The target is GTP pyrophosphokinase from Planctomycetia.

Target sequence: MSDLDAALVLVTTHFRGVRDKSGAPYVLHCLRAMMGVQSLDAKIVAVMHDLVEDTSVTMDDLRQQGFSESVLTAVELVTHHPTDSYEDYVARIKANPIAREVKLADLRDNTDPRRVLLREGCEGRDTVRIQKYLLSHQFLTDEIDEPSYRRRMKALPTI

Starting minibinder: SVDFEQFDFEDLREFLLFIFRKVGDKEAIEKIEKAETIDELIEILGKYLKKYENLDEIIQEFFSQ

Modelled complex:
Amino acid sequence: MSDLDAALVLVTTHFRGVRDKSGAPYVLHCLRAMMGVQSLDAKIVAVMHDLVEDTSVTMDDLRQQGFSESVLTAVELVTHHPTDSYEDYVARIKANPIAREVKLADLRDNTDPRRVLLREGCEGRDTVRIQKYLLSHQFLTDEIDEPSYRRRMKALPTI
Amino acid sequence: SVDFEQFDFEDLREFLLFIFRKVGDKEAIEKIEKAETIDELIEILGKYLKKYENLDEIIQEFFSQ
Repeated sequence: MSDLDAALVLVTTHFRGVRDKSGAPYVLHCLRAMMGVQSLDAKIVAVMHDLVEDTSVTMDDLRQQGFSESVLTAVELVTHHPTDSYEDYVARIKANPIAREVKLADLRDNTDPRRVLLREGCEGRDTVRIQKYLLSHQFLTDEIDEPSYRRRMKALPTI
Repeated sequence: SVDFEQFDFEDLREFLLFIFRKVGDKEAIEKIEKAETIDELIEILGKYLKKYENLDEIIQEFFSQ
């Protein structure tokens, strides 16, 4: 059985001392993502969503922990690899209800004006990142269709 | 109800108190009540959560408010 307390232990262990762009503990982002989703499996996936992407934790490590195949599939889907286009990554997420719910919560937290900054000296990069996230949220909520999403993502500057 | 989009110090503290009151961990409760920073609360979460298994229903109950 998937276990939310196991996920919380992994995140607090592997993100110890890691800070976000504003200097806050990175674990807070993981917890806010968990808070932004409804089902238990979505909460488990949300809290771990950056674990494989940003730490030495592997999908095999998570499998050995005994997480369900539903949880493991969704964690793999929300893990972005740098050689994969962001558009293809988001399109695959849309087809999985757990991954979609989690990514929407992640995108909301990453565009929240109460915490997201246009850092002095990084304004161009920060602006492009925010546009990428907002377009992805619009696509995942069906406000724009996939051809429009892909066209507009391709039009963004490559920082 | 808790504003999950804000999730500040008091929200995290309330979440941890809910969990550790349900399991009856007086040491964790005392440390949470004395904590003054989010960093302290996160350390308490990581340290004391390891003592327990099968907290999923307690955590879900918190969100059912």

Every structure and binding effect here is computed rather than measured, so read each as a prediction.

The first candidate puts aspartate in place of the binder's Glu5, and the modeled interface is plausibly about as stable as before. The shorter loop residue keeps a backbone hydrogen bond to target Arg115 but loses its hydrogen bond and salt bridge to Arg114, which apparently matter little. The starting design remains the reference, the best design so far.

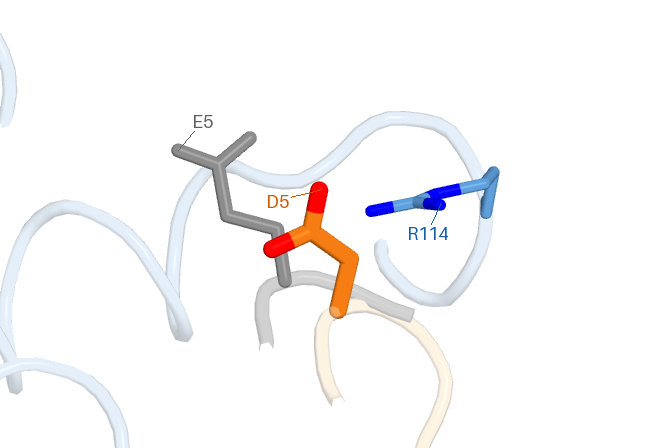
Aspartate in place of binder Glu5 near target Arg114, with the old side chain gray, the new one orange and the target blue. Here and below, any dashes link polar atoms that lie close in one sampled model; the text counts only contacts that most of the models share.

With asparagine in place of Asp56, the binder is predicted to show a large gain in affinity. The aspartate, in helix 4, sits near the target's Asp5, where like charges repel. Neutral asparagine keeps the hydrogen bond to target Leu4's backbone, adds one to Asp5's backbone and rests against Asp3. Relief of that repulsion probably helps, even as binder Glu5 loses its salt bridge. This becomes the reference.

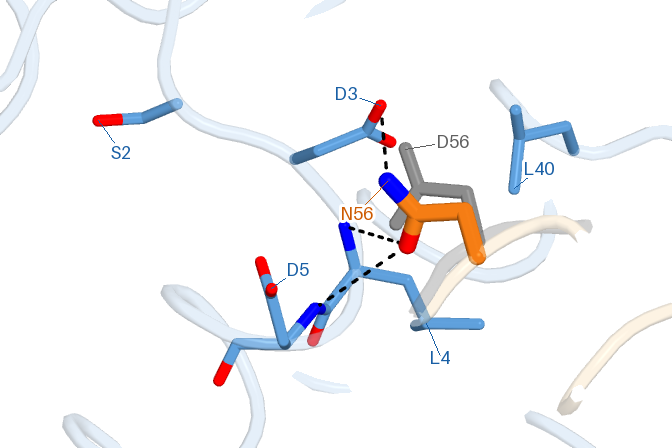
Asparagine in place of binder Asp56, with target Ser2, Asp3, Leu4, Asp5 and Leu40.

Here's what aspartate in place of Phe7 does to this binder: it lowers predicted affinity. The loop's phenylalanine lies against target Leu28, Leu31, Arg32 and Met35, while aspartate finds no lasting partner. A new salt bridge from binder Asp8 to target Arg32 seems too little to repay the lost hydrophobic contact.

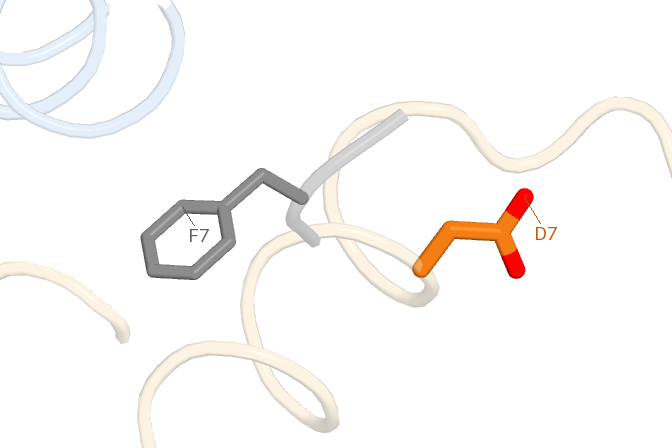
Aspartate in place of binder Phe7, with the old binder overlaid on the new pose and no target residue near enough to draw.

The modeled interface with isoleucine in place of binder Leu49 is plausibly more stable. This helix 3 residue trades target Leu8 for Asp5 while keeping Val9, and binder Ile38 gains contact with target Pro25. Branching closer to the backbone may seat the helix better. Ile49 joins Asn56 in the reference.

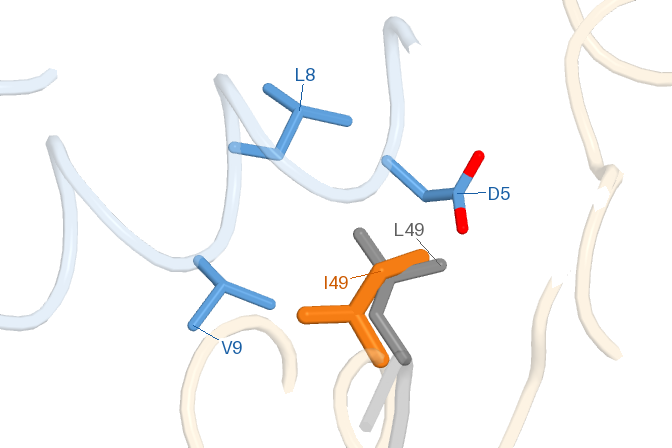
Isoleucine in place of binder Leu49, with target Asp5, Leu8 and Val9.

After methionine goes in place of Phe7, the binder is expected to lose affinity relative to the reference. Methionine holds none of the ring's contacts with target Leu28, Leu31, Arg32 and Met35 steadily. Hydrophobicity alone seems insufficient, perhaps because a flexible chain cannot stand in for a flat, rigid ring.

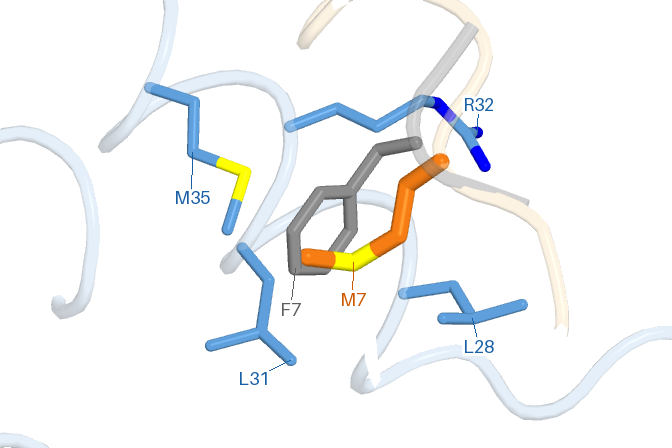
Methionine in place of binder Phe7, with target Leu28, Leu31, Arg32 and Met35.

Isoleucine in place of the binder's Asn56 sharply lowers predicted affinity. In the reference, asparagine hydrogen-bonds to the backbone of target Ser2 and Leu4 and touches Leu40. An isoleucine side chain cannot make such bonds, a likely cause, though this candidate cannot be placed reliably enough to read its contacts.

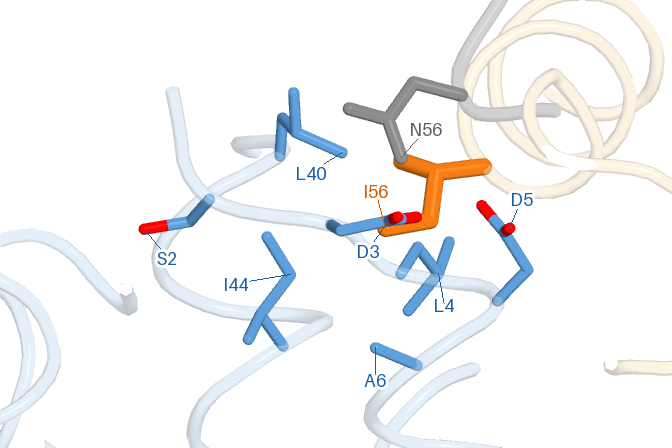
Isoleucine in place of binder Asn56, overlaid on the earlier pose near target Ser2, Asp3, Leu4, Asp5 and Leu40.

With leucine in place of binder Ile42, the modeled interface is plausibly far less stable. The helix 3 isoleucine nestles against target Pro25 and Val27, whereas leucine meets Thr12 in a shifted pose. Binder Ile38 also leaves target Pro25, and binder Asn56 leaves target Leu40. These side chains are isomers, so shape is the likely issue.

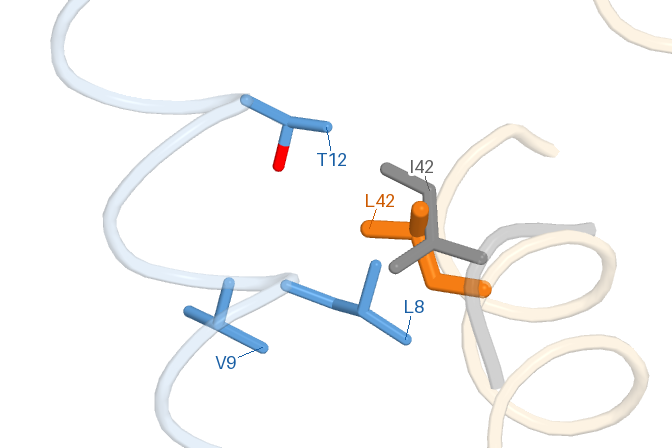
Leucine in place of binder Ile42 near target Leu8, Val9 and Thr12, with the old binder overlaid on the new pose.

Given tyrosine in place of Asn56, the binder is predicted to suffer a large loss in affinity. The hydrogen bonds to target Ser2 and Leu4 disappear, and the binder moves, bringing tyrosine against target Thr12 and Arg16. Binder Phe15 loses target Met34 and Met35, and binder Ile38 loses target Pro25. Position 56 appears to need something small, polar and neutral.

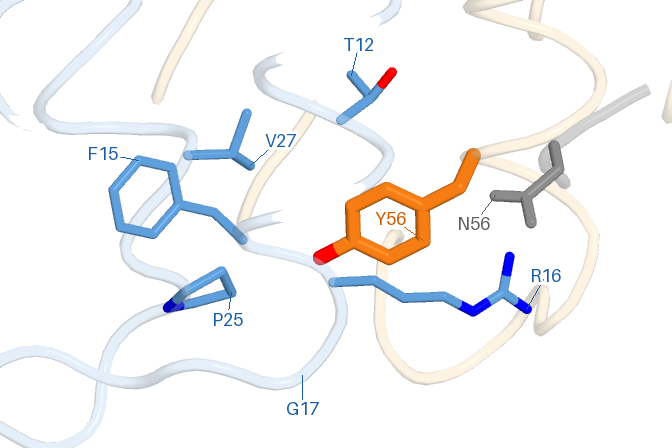
Tyrosine in place of binder Asn56 near target Thr12, Arg16, Pro25 and Val27, with the old binder overlaid on the new pose.

Here's what tryptophan in place of Phe7 does to the binder: it greatly lowers computed affinity. Of the target patch that phenylalanine covers, tryptophan reaches only Met35, and binder Phe15 loses its own contact with that methionine. The larger ring probably fits poorly, despite being aromatic.

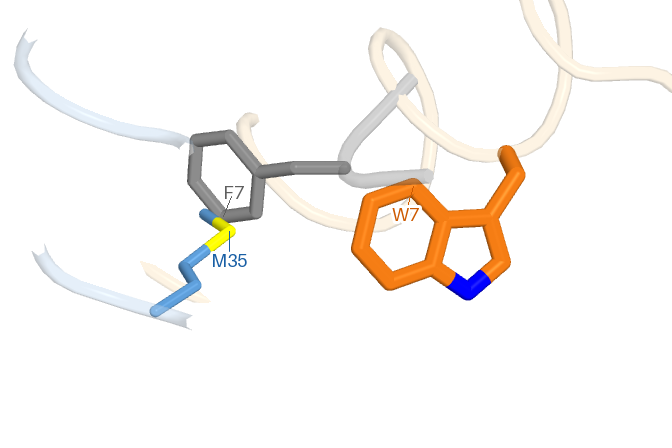
Tryptophan in place of binder Phe7 near target Met35, with the old binder overlaid on the new pose.

The interface with methionine in place of binder Leu55 is predicted to be much less stable. Either loop residue leans on target Asp5 and makes a backbone hydrogen bond to it, so the local contacts don't explain the result. Farther away, binder Phe15 loses target Met34, which may contribute.

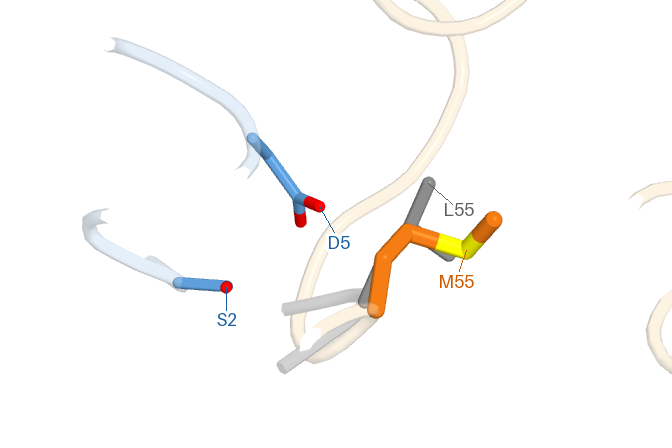
Methionine in place of binder Leu55, with target Ser2 and Asp5.

With tyrosine in place of Glu5, the binder is expected to roughly match the reference in affinity. Glutamate here only grazes target Arg32, Arg114 and Arg115, while tyrosine makes a backbone hydrogen bond to Arg114. As with aspartate, side chain identity seems to count for little, and Glu5 stays.

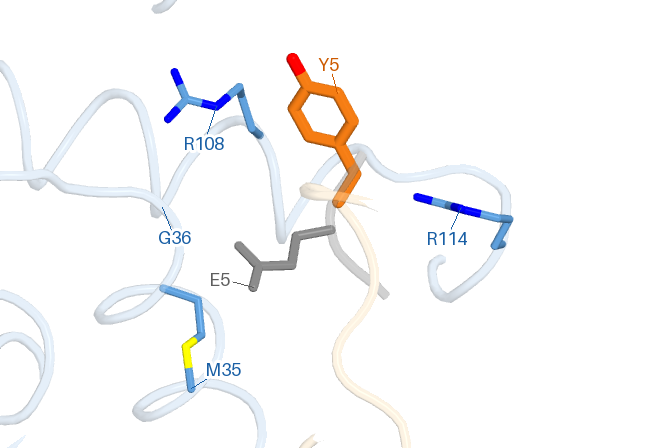
Tyrosine in place of binder Glu5, with target Met35, Gly36, Arg108 and Arg114.

Phenylalanine in place of the binder's Asp39 lowers predicted affinity by a wide margin. The helix 3 aspartate forms a salt bridge with target Arg19. The ring instead lies against Arg19, Ala24 and Pro25, while binder Phe15 comes off target Met34 and Met35. The new packing apparently cannot replace the charge pair and those methionine contacts.

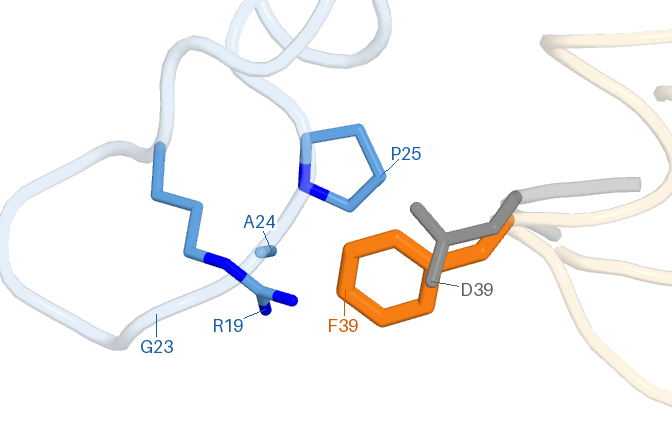
Phenylalanine in place of binder Asp39, with target Arg19, Gly23, Ala24 and Pro25.

The modeled interface with tyrosine in place of binder Lys50 is plausibly far less stable. Lysine, on helix 3, only brushes target Val9. Tyrosine holds no consistent contact, and the binder settles in a different position. Losing so light a touch does not explain so large an effect.

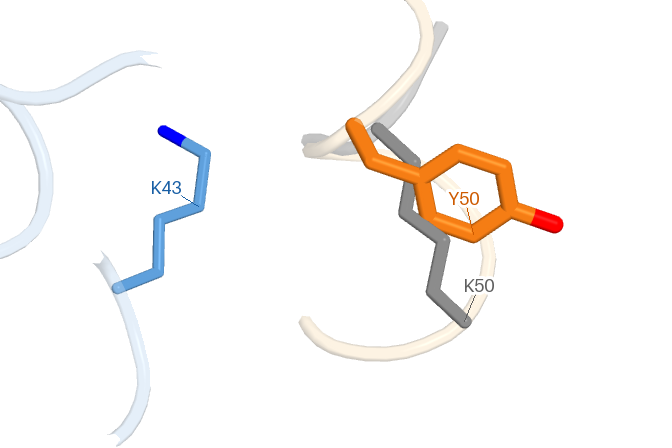
Tyrosine in place of binder Lys50 near target Lys43, with the old binder overlaid on the new pose.

After phenylalanine goes in place of Ile59, the binder is predicted to gain affinity over the reference. From helix 4, isoleucine reaches only target Leu4, but the ring spans Leu4, Asp5 and Leu8, and binder Phe63 now meets target Leu4 too. Fuller packing seems to outweigh the hydrogen bonds lost from binder Leu55 to target Asp5 and from binder Asn56 to target Leu4. Phe59 is carried forward.

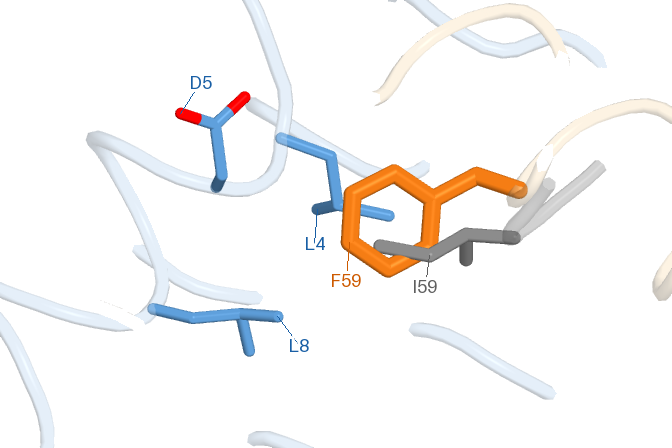
Phenylalanine in place of binder Ile59, with target Leu4, Asp5 and Leu8.

Here's what leucine in place of Phe7 does to this binder: it lowers predicted affinity steeply. No dependable binding arrangement emerges, so the new contacts are unknown. Together with the earlier substitutions here, this suggests that target Leu28, Leu31, Arg32 and Met35 favor phenylalanine's particular size and flatness.

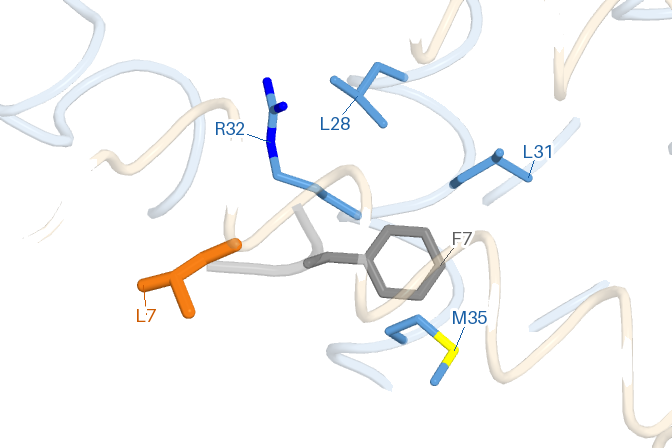
Leucine in place of binder Phe7, overlaid on the earlier pose near target Leu28, Leu31, Arg32 and Met35.

With lysine in place of binder Glu53, the modeled interface is plausibly more stable. Both loop residues merely skim target Asp5, but a positive charge probably suits this acidic neighborhood better. Binder Leu55 regains its backbone hydrogen bond to target Asp5, and binder Asn56 gains bonds to the backbone of target Ser2 and Leu4 while giving up its packing against Asp3. Lys53 enters the reference.

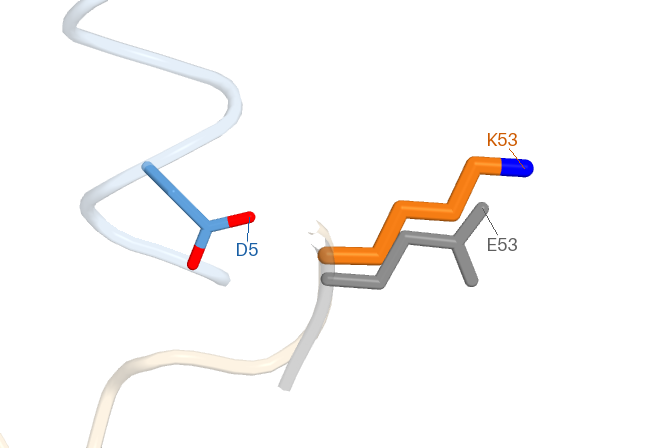
Lysine in place of binder Glu53, with target Asp5.

Given arginine in place of Leu55, the binder is expected to show a large loss in affinity. Leucine sits against target Asp5 and bonds to it through the backbone, while the arginine candidate's placement is too uncertain to interpret. Since methionine also fares badly, leucine's compact, branched shape may support this loop in a way that longer chains cannot.

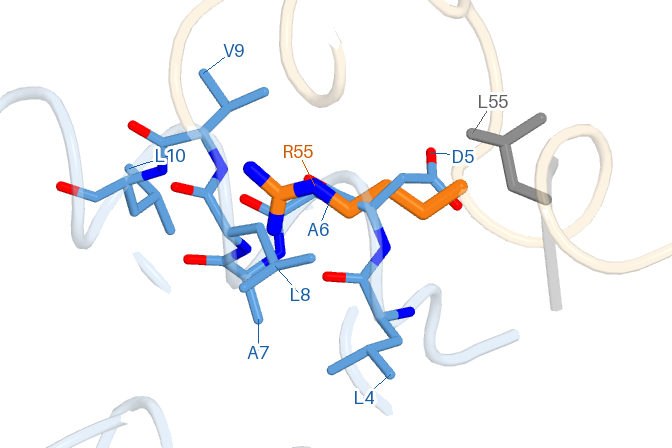
Arginine in place of binder Leu55, overlaid on the earlier pose near target Leu4 through Leu10.

Tryptophan in place of the binder's Phe63 greatly lowers predicted affinity. The helix 4 phenylalanine touches target Leu4, Met34, Met35 and Lys43, and tryptophan retains only Met34 and Lys43. The binder shifts, and its Asn56 loses a hydrogen bond to target Asp3. The bigger ring is probably too bulky for this site.

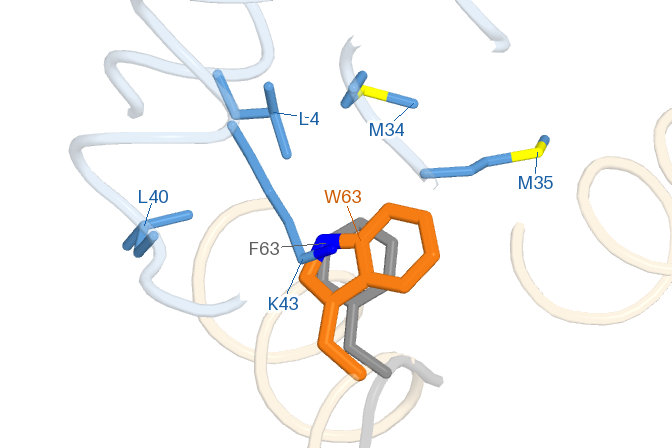
Tryptophan in place of binder Phe63, with target Leu4, Met34, Met35, Leu40 and Lys43.

The best design overall carries Ile49, Lys53, Asn56 and Phe59. It is predicted to bind far better than the starting design, and its interface is modeled with confidence.

Final sequence: SVDFEQFDFEDLREFLLFIFRKVGDKEAIEKIEKAETIDELIEILGKYIKKYKNLNEIFQEFFSQ

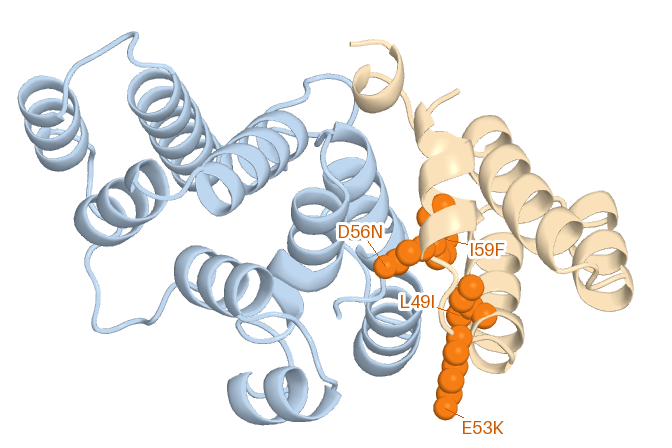
The whole final complex, with the target pale blue, the binder pale orange and the side chains that differ from the start as orange spheres.

Against this target, the predictions favor closely fitted hydrophobic side chains. Binder Phe7 covers target Leu31, Arg32 and Met35, binder Phe15 and Phe63 share target Met34 and Met35, and binder Phe59 spans target Leu4, Asp5 and Leu8. On helix 3, isoleucine is preferred to leucine both at position 42, against target Pro25 and Val27, and at position 49, beside target Asp5.

They also favor matching the local charge. Binder Asp39 pairs with target Arg19, and binder Glu43, which no candidate changes, pairs with target Arg16. At the target's acidic N-terminal end, the preference is for a small neutral amide at binder position 56 to bond with the target's backbone, along with lysine at 53 and leucine at 55. Binder position 5 tolerates both replacements tried.

The binder changes that the predictions discourage are acids at 53 and 56, hydrophobic or bulky residues at 56, longer chains at 55, aromatic rings at 39 or 50, tryptophan at 63 and every tested replacement for Phe7.